User: The target is a KOW domain-containing protein from Oxalobacteraceae.

Target sequence: MKKDPIGPGSTVKFDSEDGPQTGTVHEIKTDLTNGAKVALVRVAGTLSGAPWRVPVNDLTHAEAA

Starting antibody Fv, numbered sequentially along each chain: VH: EVQLVQSGAEVKKPGESLKISCKGSGYNFTDSFIGWVRQMPGKGLEWMGMIYVGTSRTRYSEKFKVQVTISADKSISTAYLQWSSLKASDTAMYYCARSPLFPVPEPFDVVWGQGTLVTVSS VL: DIVMTQTPLSLSVTPGQPASISCRSSQSLVDEYGKRALHWYLQKPGQSPQLLIYEISNRASGVPDRFSGSGSGTDFTLKISRVEAEDVGVYYCMQSLTNPVTFGQGTKVEIK

Structure prediction before any mutation:
Amino acid sequence: MKKDPIGPGSTVKFDSEDGPQTGTVHEIKTDLTNGAKVALVRVAGTLSGAPWRVPVNDLTHAEAA
Amino acid sequence: EVQLVQSGAEVKKPGESLKISCKGSGYNFTDSFIGWVRQMPGKGLEWMGMIYVGTSRTRYSEKFKVQVTISADKSISTAYLQWSSLKASDTAMYYCARSPLFPVPEPFDVVWGQGTLVTVSS
Amino acid sequence: DIVMTQTPLSLSVTPGQPASISCRSSQSLVDEYGKRALHWYLQKPGQSPQLLIYEISNRASGVPDRFSGSGSGTDFTLKISRVEAEDVGVYYCMQSLTNPVTFGQGTKVEIK
């Protein structure tokens, strides 16, 4: 069974230069310079609480720990 | 400070190849989209395409898809715009622009390079 | 492609007076998540473009509050409450809903 499309509320994982990250998608929008779909992902432990902007194509569903 | 510095002006002849560069500093280069925008003399702005530096994934305007190649070398924090065979109609100013990814405090902004003037004439 | 139409194409303003620029899109710019994919750029003479307003009404970093954006659907407006000499240049609206992203033709703002 394929999983539902990634959208707001999805628990997701992605790679970063600081290593793999896991978080919850808060919203999805298009990038203002190129129109690619970008998720705003809340990653626990982020200083300032700022969401991470991650291209939707780079997100995968996170599995249960 | 976040900066994009582009390579210098080019004067070329039709049929020649060219690769112009856009070097980023002041941020993690892989945490961005880099887009390319053309401005023909006296004209408005045209989006050409982009690269997500972290994955090297590109996306092109259909108009430019077979005309140019967009690439990046993350070891030197540089994106490229490349022609295999220039035409006189490629005479224009070319800008790169960065859209940030990963945590970015607000307010949001987009950083542009200073532009590279490309002149193609016989 | 989504066509972006700006009016006027040229605007001459007395310093301290307001200015208003309209942008109309050939289709609605509200994406499937309700986010608004319309933005404004300013290109000052001899300079690169700079982001001014994103998502209709949000000012980019360092943009004075005399700039404001509004609109919905297909009709959008950029307002400058009191034009200053540093505001001269060409203003572009831009949509980011679909590939390719497209700009309006530009509105040249001058001081008279």

Advisor: All structures and binding effects here are computed estimates that would need confirming by experiment.

User: What happens with VH Arg57Ile and VH Pro103Leu?

Advisor: VH Arg57 forms a salt bridge with target Asp58, and VH Pro103 rests against target Trp52. The pair is predicted to be damaging, so the starting design remains the current lead. No reliable pose emerges. Isoleucine cannot form the salt bridge, a plausible cost, but either mutation could be responsible.

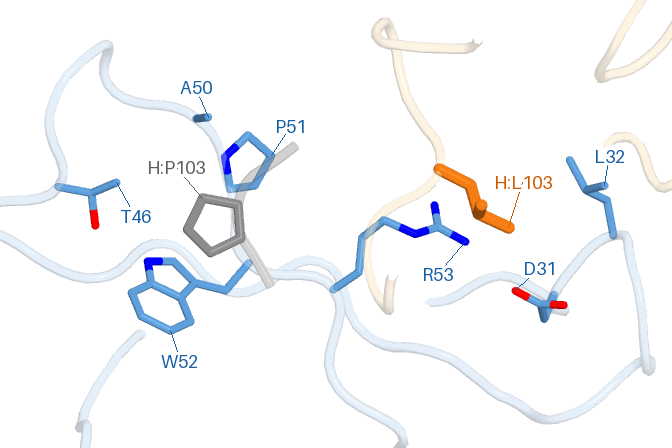
VH Pro103Leu is overlaid on the earlier pose near target Pro51, Trp52 and Arg53, with the old side chain gray, the new one orange and target residues blue. The close-ups each come from a single predicted structure, whose polar contacts are dashed; the text counts only contacts that most of the models share.

User: What about VH Tyr52His?

Advisor: VH Tyr52 touches target Pro55 and Asp58, hydrogen bonding to the latter. Predicted binding is weaker, and tyrosine stays. The new pose is uncertain, though histidine's shorter, rigid side chain may be poorly placed to reach target Asp58.

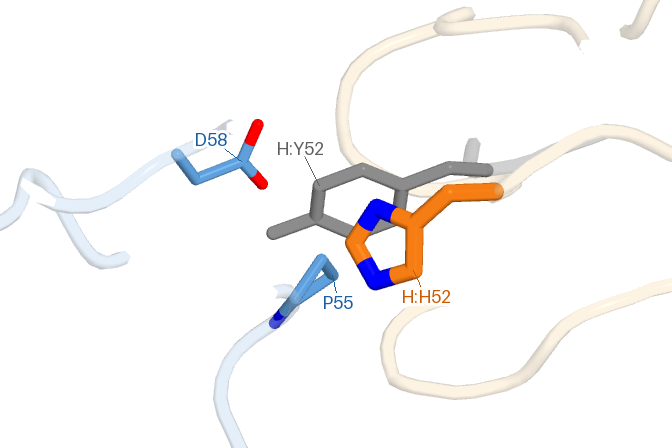
VH Tyr52His is shown beside target Pro55 and Asp58.

User: And VL Gly34Val?

Advisor: VL Gly34, in CDR-L1, has no stable contact with the target. The mutation is predicted to boost binding greatly, making this design the current lead. Valine nestles against target Ile28, Lys29, Thr30 and Lys37, probably filling space that glycine leaves empty. That appears to outweigh the loss of salt bridges from VL Glu32 to target Lys37 and from VL Lys35 to target Glu27.

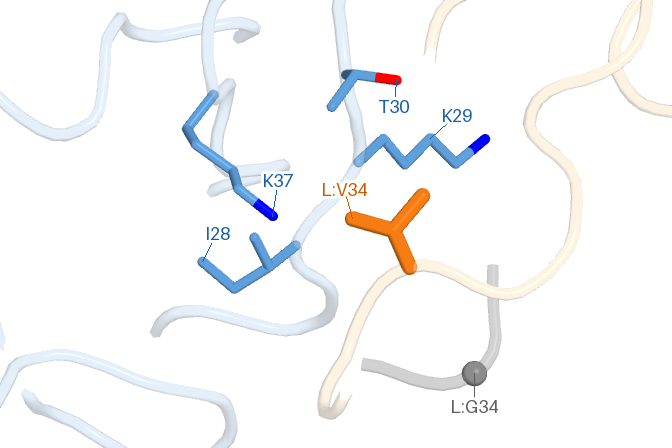
VL Gly34Val is shown among target Ile28, Lys29, Thr30 and Lys37, with the old binder overlaid on the new pose.

User: How do VL Val34Leu and VL Ala37His compare with that?

Advisor: VL Val34 makes the contacts just described, while VL Ala37 only grazes target Thr30. Together the mutations are predicted to diminish binding, and neither is kept. Histidine hydrogen bonds to target Thr30, but leucine merely brushes target Ile28, and VL Asp31 loses a salt bridge to target Lys37. The larger side chains may crowd the loop out of position.

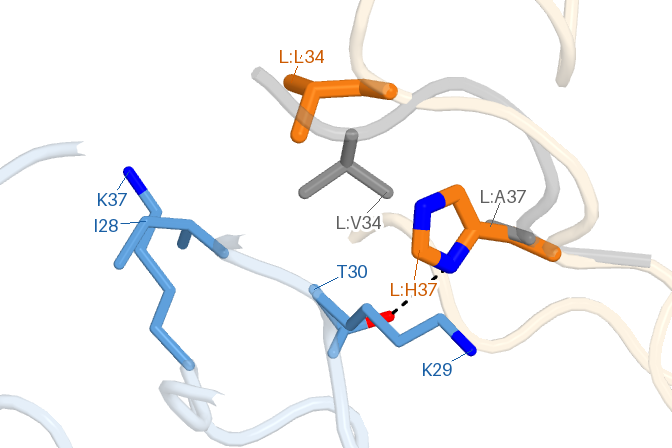
VL Val34Leu and VL Ala37His appear with target Ile28, Lys29, Thr30 and Lys37.

User: What do VH Asp31Trp and VH Arg59Asn do?

Advisor: VH Asp31 sits near the similarly charged target Glu17, and VH Arg59 hydrogen bonds to the backbone of target Asn34 and Gly35. The pair is predicted to be tolerated, with binding about the same, so the current lead stands. Tryptophan lies against target Ser16 and Glu17, while asparagine makes no lasting contact. Added packing and reduced repulsion may offset the lost hydrogen bonds.

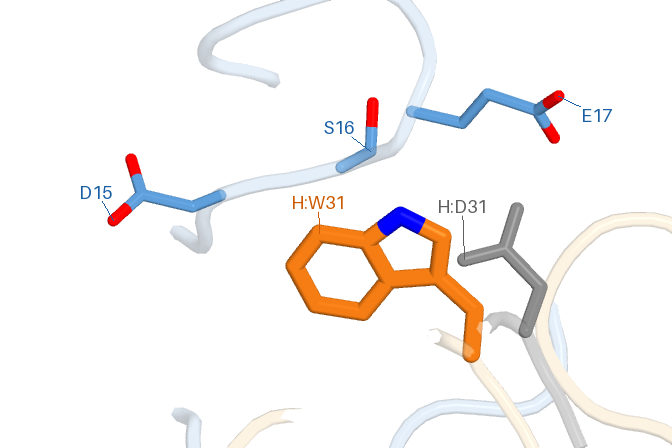
VH Asp31Trp is shown near target Asp15, Ser16 and Glu17.

User: How about VH Phe102Arg with VL Val34Leu?

Advisor: VH Phe102, in CDR-H3, contacts target Phe14, Trp52 and Val54, and its backbone hydrogen bonds to that of target Arg53. VL Val34 covers target Ile28 through Thr30 and Lys37. Predicted binding is weaker, so both mutations are dropped. Arginine only skims target Glu17 and Arg53, without the backbone bond, and leucine no longer touches target Lys37. Either loss could matter.

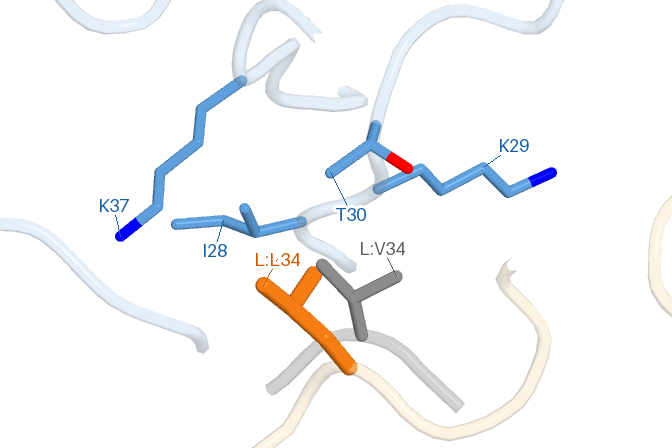
VL Val34Leu appears beside target Ile28, Lys29, Thr30 and Lys37.

User: What follows from VL Tyr54Met and VL Ser96His?

Advisor: VL Tyr54, in the framework, touches target Leu32, and VL Ser96, in CDR-L3, hydrogen bonds to target Thr30 through both backbone and side chain. This combination is predicted to be damaging and is set aside. Histidine adds hydrogen bonds to the target backbone, but methionine makes no stable contact, and VL Tyr41 and VL Leu51 lose hold of target Leu32. Disruption around that leucine may outweigh the new bonds.

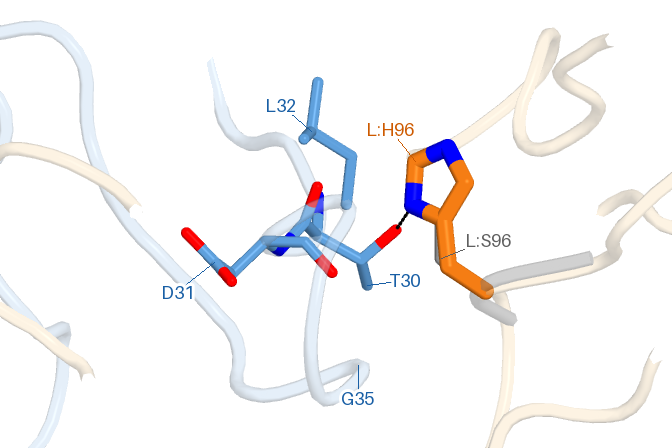
VL Ser96His is shown with target Thr30, Asp31, Leu32 and Gly35.

User: And VH Phe102Gly with VL Asn99Thr?

Advisor: VH Phe102 has its hydrophobic contacts and backbone bond to target Arg53, while VL Asn99, in CDR-L3, has no consistent partner. Predicted binding is stronger, and this design becomes the current lead. Glycine gives up the ring's packing but keeps the backbone bond, and VH Val104 gains a backbone bond to target Pro51 and packing against target Arg53. Threonine hydrogen bonds to the backbone of target Asn34. Glycine may let CDR-H3 settle along the target, although the two mutations' contributions cannot be separated.

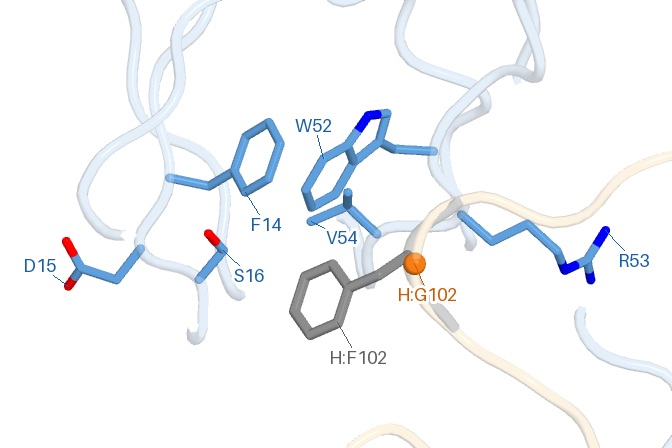
VH Phe102Gly appears near target Phe14, Trp52, Arg53 and Val54.

User: What about VH Tyr52Gln and VL Tyr54Glu?

Advisor: VH Tyr52 touches target Pro55 and hydrogen bonds to target Asp58, while VL Tyr54 now only brushes target Leu32. The pair is predicted to be advantageous, and both join the current lead. Glutamine keeps the hydrogen bond, glutamate lies against target Leu32, and VH Pro105 gains contact with target Ala50. Flexible glutamine may reach its partner more easily than histidine, but the contacts do not clearly explain the gain or assign it to either mutation.

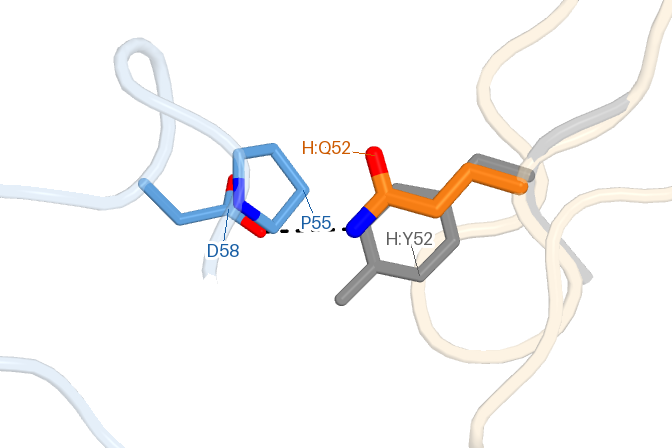
VH Tyr52Gln is shown beside target Pro55 and Asp58.

User: How does VL Ser96Phe fare?

Advisor: VL Ser96 still holds target Thr30 through backbone and side chain. The mutation is predicted to diminish binding, so serine stays. Phenylalanine presses against target Thr30 and Leu32 but lacks the side-chain hydrogen bond. Contacts with target Ile28, Ala50 and Pro51 are lost elsewhere, suggesting that the bulky ring shifts the target.

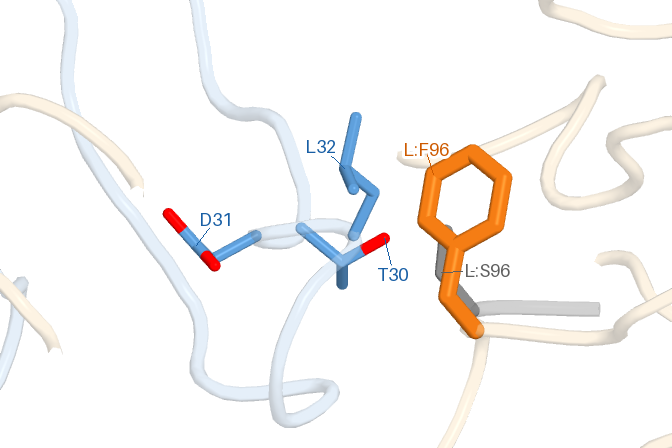
VL Ser96Phe appears with target Thr30, Asp31 and Leu32.

User: What does VH Pro103Arg do?

Advisor: VH Pro103 rests against target Trp52. Predicted binding is essentially unchanged, and the current lead keeps proline. Arginine retains that contact and adds a salt bridge to target Asp18, but VH Val104 and VH Pro105 lose their contacts with target Pro51 and Ala50. The charge pairing seems to be offset by a poorer loop fit.

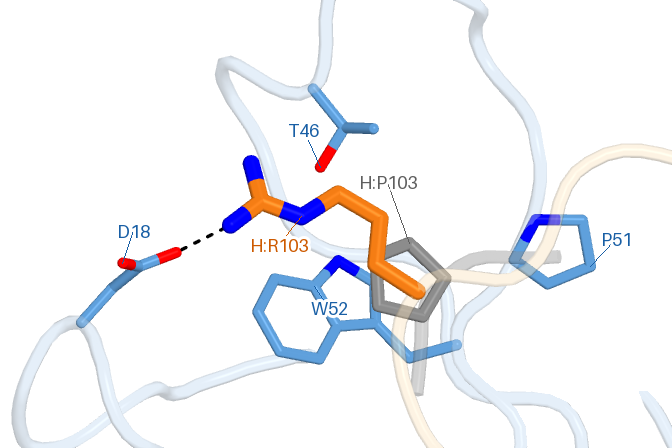
VH Pro103Arg is shown near target Asp18, Thr46, Pro51 and Trp52.

User: And VL Ser96Leu?

Advisor: This replaces the serine hydroxyl that bonds to target Thr30. Predicted binding is weaker, and the mutation is not kept. Leucine preserves the backbone bond and touches target Asp31 and Leu32, while VL Met94 loses contact with target Leu32. The extra bulk probably displaces existing packing without repaying the lost hydrogen bond.

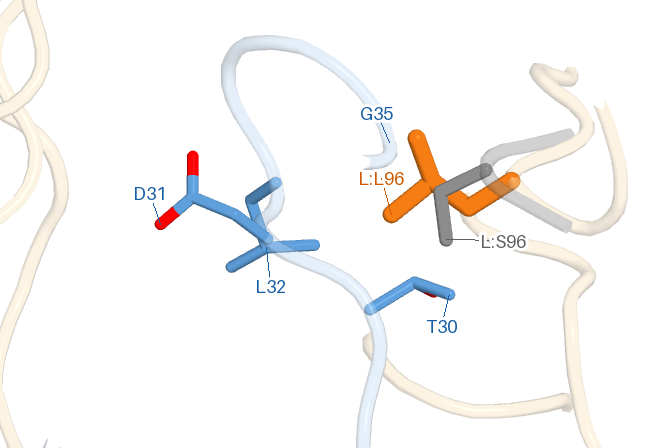
VL Ser96Leu appears beside target Thr30, Asp31, Leu32 and Gly35.

User: What happens with VH Gly102Asp and VL Leu97His?

Advisor: VH Gly102 bonds backbone to backbone with target Arg53, and VL Leu97 lightly touches target Thr30 and Gly35. The pair is predicted to be severely damaging, leaving the current lead in place. Histidine makes the same faint contacts as leucine, but aspartate only grazes target Arg53. Its backbone bond disappears, along with those of VH Pro100 and VH Val104. This points to a dislodged CDR-H3, though histidine may contribute.

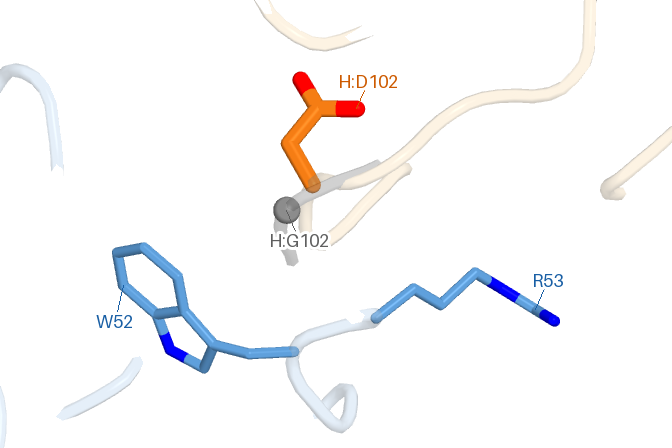
VH Gly102Asp is shown with target Trp52 and Arg53.

User: How about VH Phe33Ala with VL His39Met?

Advisor: VH Phe33, in CDR-H1, lies against target Asp31, Asn34 and Pro55, and VL His39 against target Leu32. These mutations are predicted to diminish binding, and neither is carried forward. Alanine scarcely reaches target Thr33 and Asn34, methionine just brushes target Thr30, and VH Trp47 switches partners. Removing both rings probably lets the target loop slip.

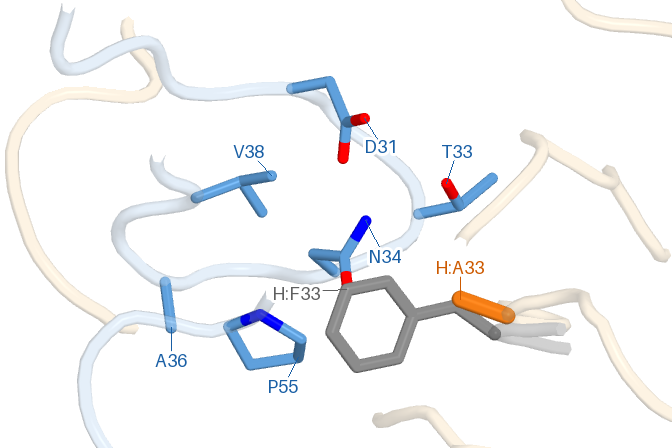
VH Phe33Ala appears near target Asp31, Thr33, Asn34 and Pro55.

User: What about VL Ser96Arg and VL Thr99Val?

Advisor: VL Ser96 hydrogen bonds to target Thr30, and VL Thr99 to the backbone of target Asn34. Predicted binding is far weaker, so the current lead stands. Arginine still bonds to target Thr30 and touches target Leu32, while valine, lacking a hydroxyl, trades its bond for packing against target Gly35 and Ala36. VH contacts with target Asn34, Ala50 and Arg53 are also lost. Crowding and the missing hydroxyls may both contribute.

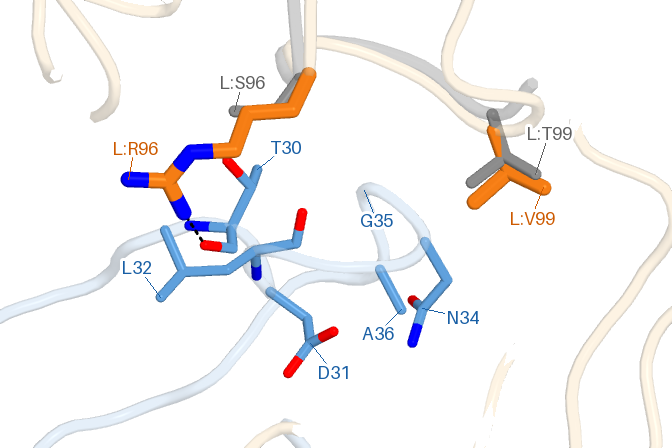
VL Ser96Arg and VL Thr99Val are shown with target Thr30, Leu32, Asn34, Gly35 and Ala36.

User: Which design is best overall?

Advisor: It is the current lead, carrying VH Tyr52Gln, VH Phe102Gly, VL Gly34Val, VL Tyr54Glu and VL Asn99Thr. Its predicted binding is far stronger than the starting design's, and its interface is modelled with confidence.

Its sequence: VH: EVQLVQSGAEVKKPGESLKISCKGSGYNFTDSFIGWVRQMPGKGLEWMGMIQVGTSRTRYSEKFKVQVTISADKSISTAYLQWSSLKASDTAMYYCARSPLGPVPEPFDVVWGQGTLVTVSS VL: DIVMTQTPLSLSVTPGQPASISCRSSQSLVDEYVKRALHWYLQKPGQSPQLLIEEISNRASGVPDRFSGSGSGTDFTLKISRVEAEDVGVYYCMQSLTTPVTFGQGTKVEIK

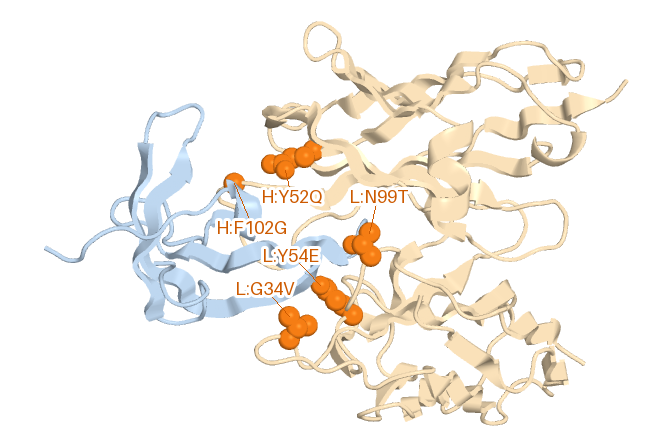
The whole complex shows the target in pale blue and the binder in pale orange, with side chains that differ from the start as orange spheres.

User: What does this target want from a binder?

Advisor: The predictions most clearly favor a compact hydrophobic side chain at VL position 34, against target Ile28 through Thr30 and Lys37. Valine alone gives a large predicted gain, whereas both designs with leucine, each carrying another mutation, fall behind.

In CDR-L3, they favor small hydroxyl-bearing residues: VL Ser96 for target Thr30 and, on evidence from paired mutations, VL Thr99 for target Asn34. In CDR-H3, they favor backbone bonds to target Pro51 and Arg53, with glycine at VH position 102. The best model also keeps VH Phe33 and VL His39 around the target's Leu32 to Asn34 loop, sets VL Glu54 against target Leu32, and offers target Asp58 a hydrogen bond from VH Gln52 and a positive charge from VH Arg57.

The predictions argue against bulk at VL position 96 and histidine at VH position 52. Less directly, they disfavor charge at VH position 102 and removing the rings of VH Phe33 and VL His39 together. An added contact does not ensure stronger predicted binding, so each needs weighing against what it displaces.